Side-chain recognition of a PRC-barrel protein by a designed minibinder

The target was a PRC-barrel domain-containing protein from an unclassified member of Candidatus Peregrinibacteria, and the sequence used may represent a single domain.

Target sequence: MHLRFTHCLGFPVMEEGGDQILGMVTGVLILPDTGKIEGLFVQTNGLLGAQTLFCSSLDITRWGTRVYINSDTALAPAEDRIRLQPLLEDSRTVLGQKIKTEAETYLGRCSDVQFNTDTMHIEWLFPKKWFRWGVALPISDVLEVTPQSIIVRDPMRKESVAQKNTSESRGVSSLVPSSD

Starting binder, 70 residues: MSRKRYLFRFRVRDRSGKEYEFQIQLAPPEDFDDFLDFADFILELISKIGDFDEAEVIRILLREWLRRRS

Modelled complex:
Amino acid sequence: MHLRFTHCLGFPVMEEGGDQILGMVTGVLILPDTGKIEGLFVQTNGLLGAQTLFCSSLDITRWGTRVYINSDTALAPAEDRIRLQPLLEDSRTVLGQKIKTEAETYLGRCSDVQFNTDTMHIEWLFPKKWFRWGVALPISDVLEVTPQSIIVRDPMRKESVAQKNTSESRGVSSLVPSSD
Amino acid sequence: MSRKRYLFRFRVRDRSGKEYEFQIQLAPPEDFDDFLDFADFILELISKIGDFDEAEVIRILLREWLRRRS
């Protein structure tokens, strides 16, 4: 299934087989080098006010108007997962970053992404500039994600190149730019 | 090296009286036009979570952005 992340904001998070709402979706953790979704940030109400927990993509069992997870123990502070610490400190969030072409043309901020719930990878970026949605950009057009911006092929130039190429073997090629 | 130096954090109360703290790990807006796009992005996100006075949110974001520039 293909979902726009901003349409998932505020979705109730529930344990599979349970009837209690554990929290709501408030964010996403994206690996900038591959476009993989590591998991979701889930806000819960505790005695100390709003608390943000994290759920790994591997623990999500079902998508709908709600998000279902294996167990309530899948929700934990993201900081408790040592493997995630470098990513949590990485300013390259993808969502919200400025998008520019190689020629430094500003296309807007990455105001939404579309991802595939089966692969948990981003497939499209949705730039928005001055209250107007720009041309949607496939993840394959991303050349590099830096702390300052997402660098993409110029959409006008990319169309000409893509039409020129006949199909390379799709079984071996990556659609996500490799940066480090 | 840590890339968290661009942490943007603010608190705001929605119309029902619930208080939220938002934090965003993004480079600060470079100029006022970029600030407008930044603010529009923030408003789009938080509007799905709560019912906020947009003018109040913009004022908070603008004050924090101007404080960091000085």

The target's site included a largely nonpolar patch (Leu9, Leu95, Gly96, Ser111), basic residues on strands (Lys98, Arg109, Lys128), an aromatic loop (Trp130, Phe131) and a segment running from helix into loop (Leu88 to Ser91). All structures and binding effects described here were computed, and none was measured. Each variant carried two binder edits and was compared with the baseline, the best design up to that point.

Variant 1. Asp40Ser and Lys48Val altered the binder's first helix. Asp40 had formed a salt bridge with target Lys128 and touched Phe131, while Lys48 lay against target Leu9. Binding of this variant was predicted to be far weaker than that of the baseline. Val48 still reached Leu9, and Ser40 touched target Trp130 and hydrogen-bonded to its backbone. Neutral serine could not replace the salt bridge, a plausible cost, although valine may have contributed.

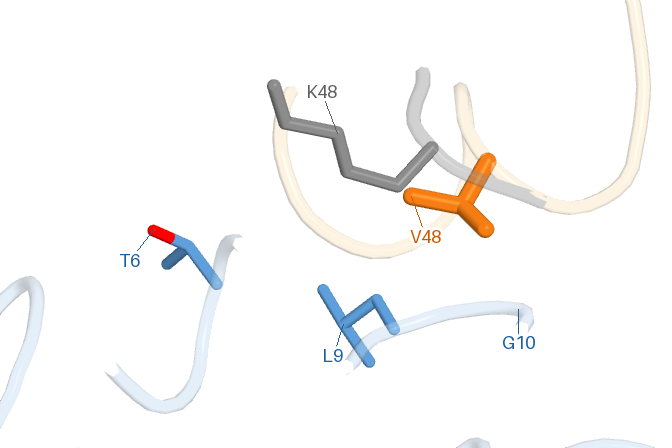
Lys48Val beside target Thr6, Leu9 and Gly10, with the old side chain gray, the new one orange and target residues blue. These views use one predicted model apiece and draw its polar contacts as dashes; the text follows the consensus of the predictions, so the two can differ.

Variant 2. Asp37Glu and Phe41Leu fell in the same helix. Asp37 had hydrogen-bonded to target Tyr106 and the Trp130 backbone and touched Arg109 and Lys129; Phe41 covered target Leu95, Gly96 and Ser111. Modelled recognition was much poorer than in the baseline. Glu37 kept the Tyr106 bond but otherwise only touched Trp130, Leu41 reached only Ser111, and binder Leu26 left target Gly96 and Gln97. Glutamate was perhaps too long and leucine too small.

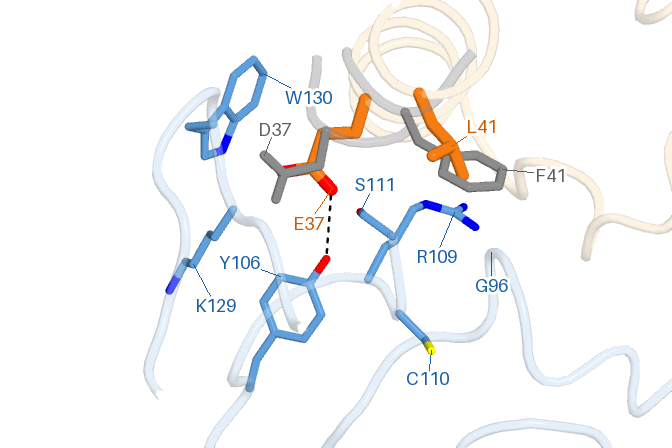
Asp37Glu and Phe41Leu with target Gly96, Tyr106, Arg109, Ser111 and Trp130.

Variant 3. Glu21Arg changed a residue in the second strand that had no lasting target contact, and Leu45Ile a helix residue resting on target Leu9. According to the prediction, this variant bound better than the baseline, and both edits were carried forward. Arg21 found no steady partner, and Ile45 stayed on Leu9. Elsewhere, binder Tyr6 gained contact with target Ser91, and binder Gln25 with target Glu89 and Asp90. The gain may have been indirect, since contacts at the edited positions did not explain it.

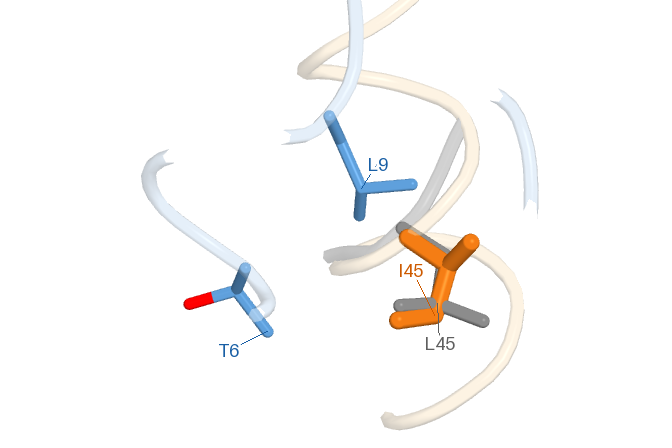
Leu45Ile beside target Thr6 and Leu9.

Variant 4. Phe41Tyr and Ile45Lys changed the helix residues covering target Leu95, Gly96 and Ser111, and Leu9, respectively. Scoring placed the variant's predicted binding far below the baseline's. No reliable arrangement of the complex emerged. Both edits brought polar groups to a largely nonpolar patch, and lysine's charge was probably the harder to accommodate.

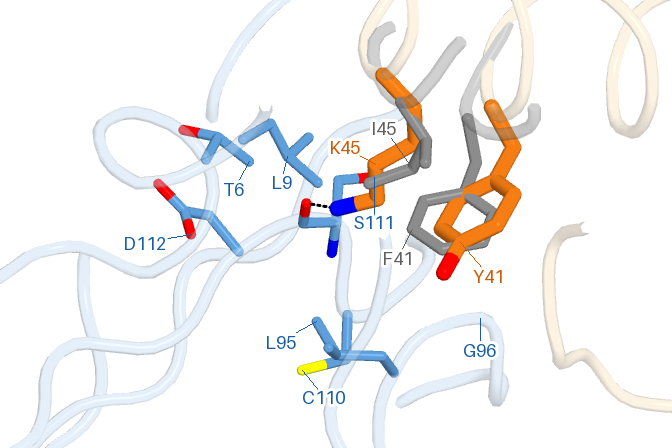
Phe41Tyr and Ile45Lys with target Leu9, Leu95, Gly96 and Ser111.

Variant 5. Arg21Ser replaced the strand residue without a steady partner, and Phe38His a helix residue lying against target Arg109. Per the model, the pair probably impaired recognition severely. Ser21 hydrogen-bonded to target Gln43 and Thr52 and touched Ala50 and Gln51, but His38 only grazed Arg109, and binder Gln25 lost contacts with target Glu89 and Asp90. The new strand contacts apparently could not offset these losses.

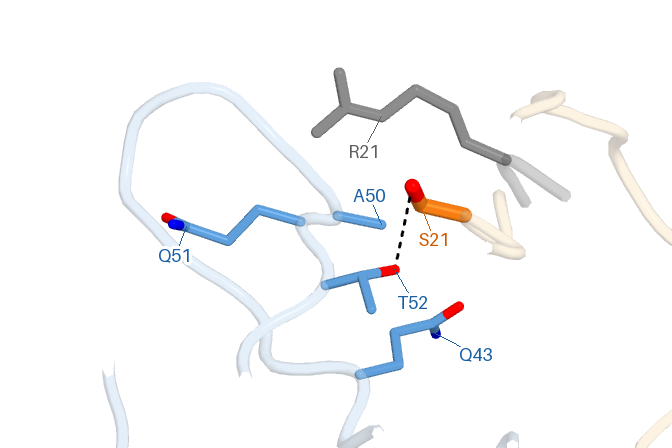
Arg21Ser beside target Gln43, Ala50, Gln51 and Thr52.

Variant 6. Arg21Thr was combined with Asp34Trp. Arg21 had no regular contact, whereas Asp34, in the helix, bridged to both Lys98 and Arg109 of the target. Predicted binding was far weaker than the baseline's. The model could not place the binder with confidence. Exchanging a small anion between two cations for a bulky neutral ring was the likelier cause.

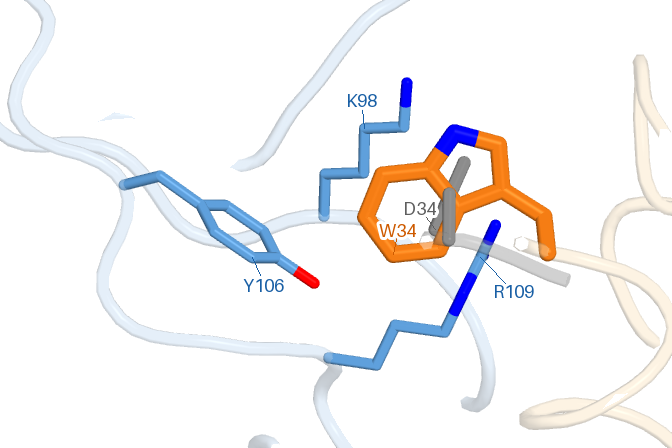
Asp34Trp with target Lys98, Tyr106 and Arg109.

Variant 7. Glu19Val altered a strand residue with no persistent contact, and Gln25Glu a loop residue that hydrogen-bonded to the backbone of target Leu88, Glu89 and Asp90. Computed recognition was poorer than in the baseline. Val19 remained unengaged, and Glu25 merely brushed target Leu88, Ser91 and Thr93. Binder Arg5 picked up target Leu88 and Glu89, but binder Tyr6, Leu26 and Asp34 each lost contact. Unlike an amide, a carboxylate cannot donate hydrogen bonds, and this acidic segment may also have repelled it.

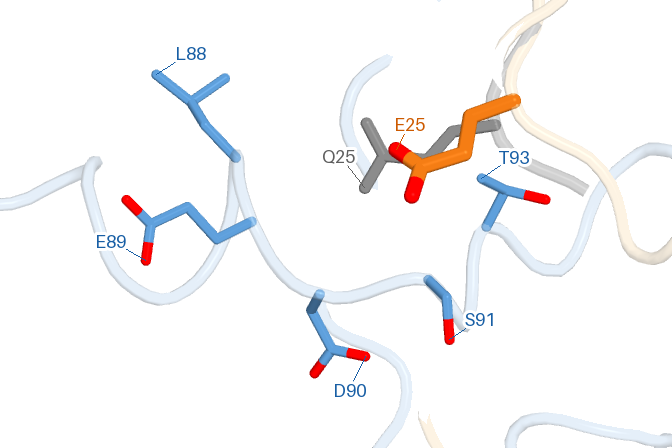
Gln25Glu beside target Leu88, Glu89, Asp90, Ser91 and Thr93.

Variant 8. Asp34Glu lengthened the acid bridging target Lys98 and Arg109, and Phe41Tyr added a hydroxyl to the ring over target Leu95, Gly96 and Ser111. The prediction had this variant binding worse than the baseline. Tyr41 preserved the ring's contacts, but Glu34 bridged only to Lys98, and binder Gln25 slipped from target Glu89 and Asp90. Aspartate's shorter reach may have suited the two cations better, though a penalty from the hydroxyl could not be excluded.

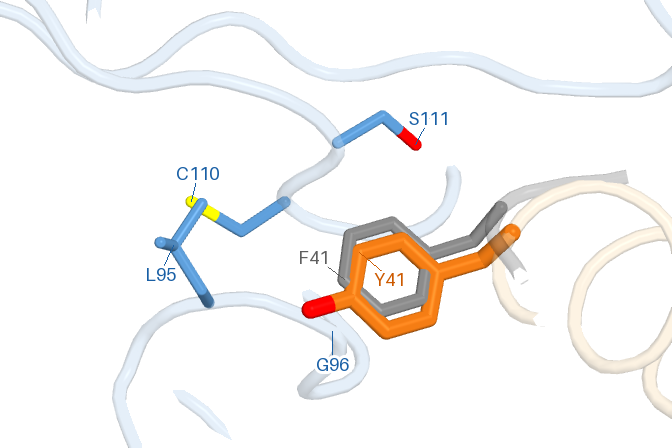
Phe41Tyr with target Leu95, Gly96, Cys110 and Ser111.

Variant 9. Arg21Asp reversed the charge of the unpartnered strand residue, and Gln25Glu again replaced the amide bonded to the backbone of target Leu88 to Asp90. Scoring put its predicted binding below the baseline's. The binder shifted, leaving Asp21 in faint contact with target Gln43 and Glu25 with Thr93. As in variant 7, the backbone hydrogen bonds vanished, pointing to the shared edit as a likely cause.

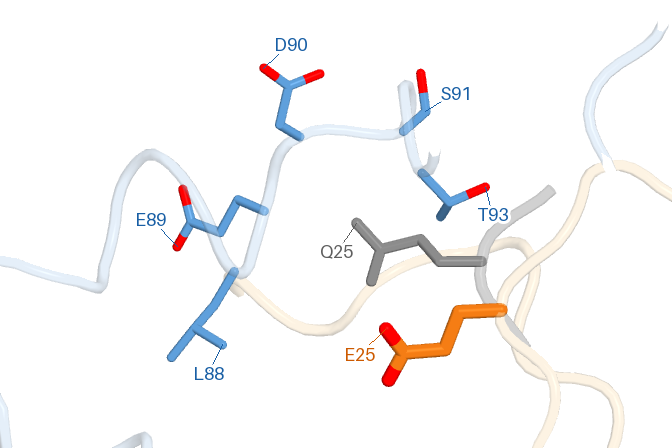
Gln25Glu with target Leu88 to Ser91 and Thr93.

Variant 10. Pro29Met changed a loop residue that grazed target Arg109, and Lys48Arg the helix residue against target Leu9. In the model, these edits probably damaged recognition greatly. No dependable binding position was found, so contacts offered no explanation. Removing proline may have loosened the loop leading into the helix, or arginine may have fitted poorly.

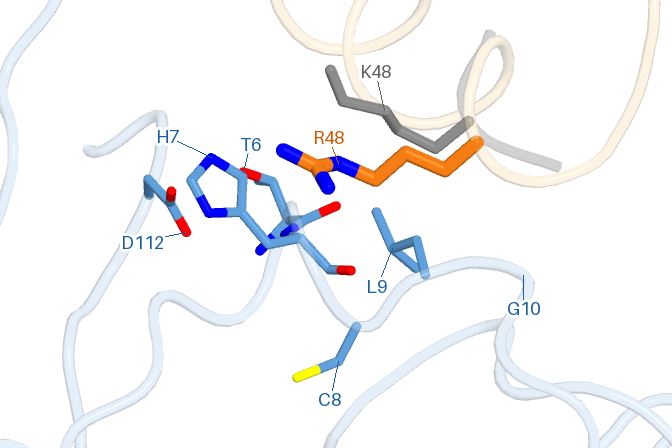
Lys48Arg, overlaid on the baseline's pose, near target Thr6, Leu9, Gly10 and Asp112.

Variant 11. Phe41Met and Ile45Phe exchanged the side chains over target Leu95, Gly96 and Ser111, and over Leu9. Binding was computed to be much weaker than the baseline's. Phe45 spread across target Thr6, Leu9, Leu95 and Ser111, while Met41 lost Leu95 and reached Arg109. The binder moved, and its Tyr6 and Gln25 lost target Ser91 and Glu89, respectively. Relocating the ring may have gained local contact at the expense of overall fit.

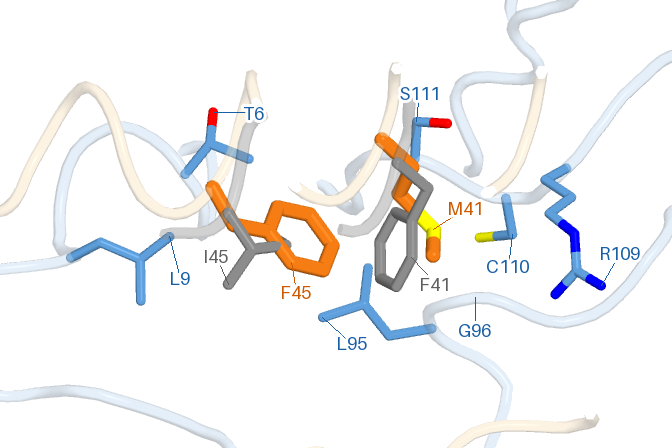
Phe41Met and Ile45Phe with target Thr6, Leu9, Leu95, Gly96, Arg109 and Ser111.

Variant 12. Gln25Asn shortened the loop amide bonded to the backbone of target Leu88 to Asp90, and Phe38Glu replaced the ring against target Arg109. Predicted recognition was improved over the baseline, and both edits were carried forward. Asn25 retained just the Asp90 backbone bond and contact with target Ser91. Glu38 lay against Arg109 without a salt bridge. An added acid near the basic residues may have helped, but the contacts did not account for the gain, and neither edit was isolated.

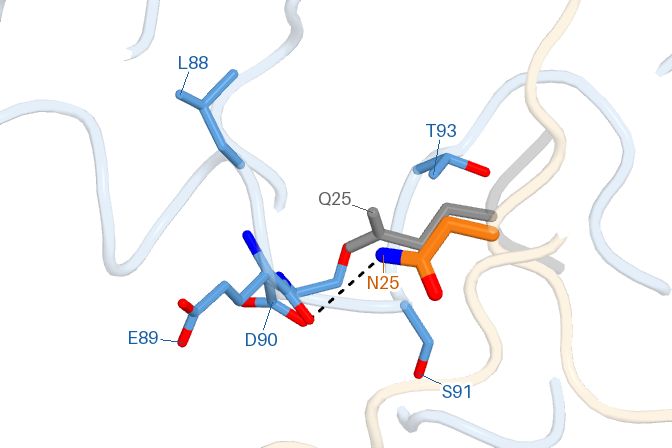
Gln25Asn beside target Leu88, Glu89, Asp90, Ser91 and Thr93.

Variant 13. Lys4Glu and Asn25Glu made two loop positions acidic. Lys4 had brushed target Ser91, and Asn25 had touched Ser91 and bonded to the Asp90 backbone. According to the prediction, the variant bound far worse than the baseline. Glu4 made no stable contact, Glu25 only skimmed target Thr93, and the binder shifted. Lost hydrogen bonding and added negative charge near target Glu89 and Asp90 plausibly acted together.

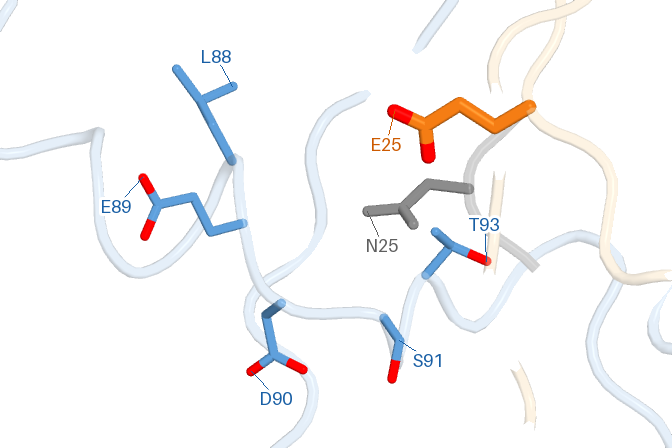
Asn25Glu with target Leu88 to Ser91 and Thr93.

Variant 14. Asp37Asn neutralized the helix acid that bonded to target Tyr106 and Trp130 and touched Arg109 and Lys129, while Lys48Ile replaced a neighbor of target Leu9. Scoring left the variant's modelled binding far beneath the baseline's. The complex could not be modelled with confidence. Asparagine nearly matches aspartate in shape, so charge may have mattered, although a branched residue at position 48 was also present in variant 1.

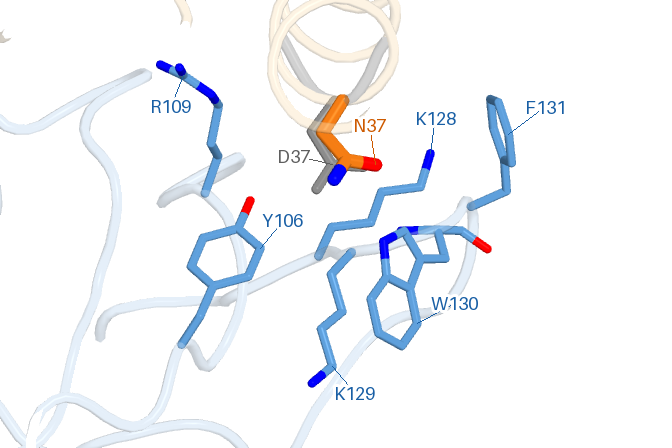
Asp37Asn, overlaid on the baseline's pose, with target Tyr106, Arg109, Lys129 and Trp130.

Variant 15. Glu38Tyr changed the helix residue against target Arg109, and Asp40Glu lengthened the acid that paired with target Lys128 and touched Phe131. Per the model, the edits probably left recognition about intact, and the baseline was retained. Tyr38 still met Arg109, while Glu40 kept its partners and added a bond to the Phe131 backbone. Position 38 apparently did not require a charge, unless the two edits offset each other.

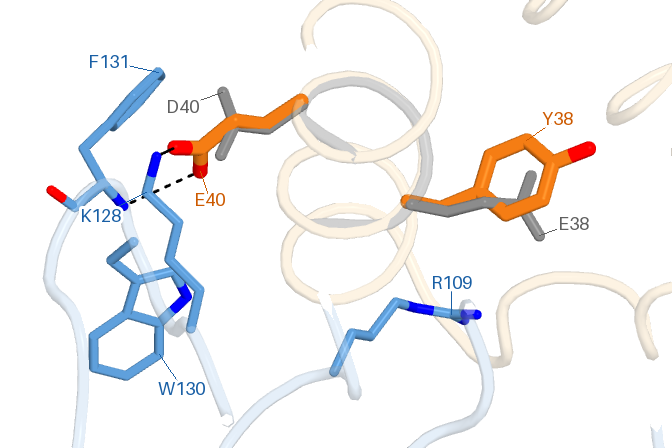
Asp40Glu and Glu38Tyr with target Arg109, Lys128, Trp130 and Phe131.

Variant 16. Lys18Arg altered a strand residue that lightly touched target Asn45, and Phe41Ile the ring over target Leu95, Gly96 and Ser111. Binding was expected to be far weaker than the baseline's. No trustworthy pose resulted. The strand edit was conservative, so suspicion fell on isoleucine, which lacks phenylalanine's broad, flat face.

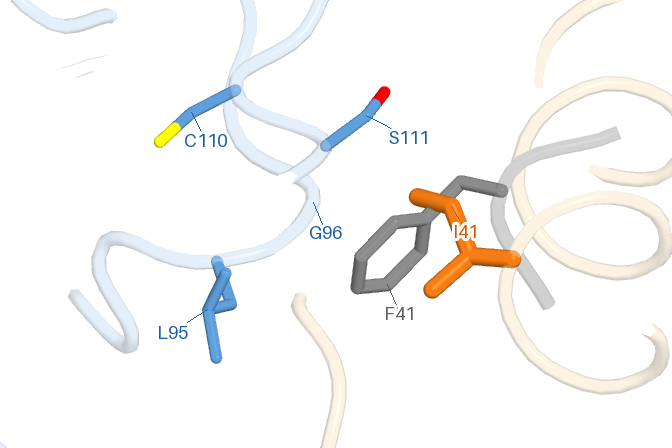
Phe41Ile beside target Leu95, Gly96, Cys110 and Ser111.

Variant 17. Ile45Arg and Ile49Gln replaced helix residues that both touched target Leu9, with Ile49 also reaching Thr26. Modelled recognition was much poorer than in the baseline. The binder's placement became uncertain. As in variant 4, polar side chains were probably costly to bury against this leucine.

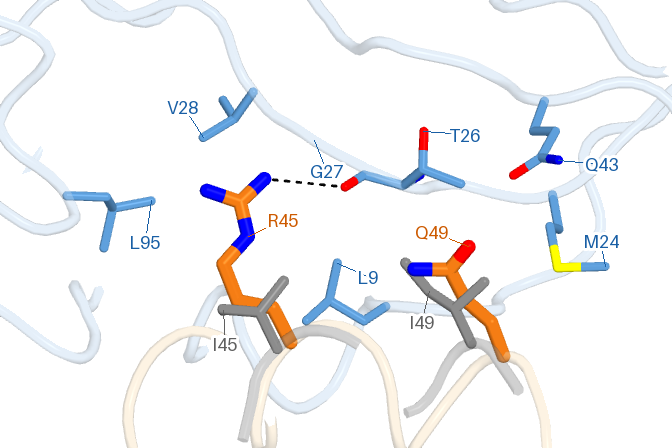
Ile49Gln and Ile45Arg with target Leu9, Met24, Thr26 and Leu95.

The best design overall was variant 12, carrying Glu21Arg, Gln25Asn, Phe38Glu and Leu45Ile. It was predicted to bind better than the starting design, with a confidently modelled interface.

Final binder: MSRKRYLFRFRVRDRSGKEYRFQINLAPPEDFDDFLDEADFILEIISKIGDFDEAEVIRILLREWLRRRS

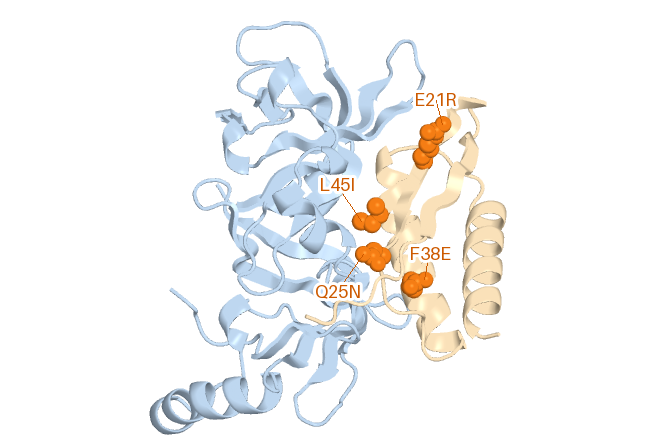
The final complex, with the target pale blue, the binder pale orange and side chains that differ from the start as orange spheres.

Because the edits came in pairs, preferences at single positions remained inferences. The predictions favored a binder helix with a nonpolar face: phenylalanine at 41 over target Leu95, Gly96 and Ser111, and aliphatic residues such as isoleucine at 45 and 49 against target Leu9. Lysine at 48 was never bettered. Beside that face they favored acids: aspartate at 34 between target Lys98 and Arg109, aspartate at 37 by target Tyr106 and Trp130, and aspartate or glutamate at 40 for target Lys128. Position 38 accepted glutamate or tyrosine against target Arg109. In the binder's loop, they favored a neutral amide at 25, able to bond to the target backbone around Asp90.

The predictions disfavored glutamate at 25, positive charge or an aromatic ring at 45, every tested replacement of Phe41, and removal of the charge at 34, 37 or 40.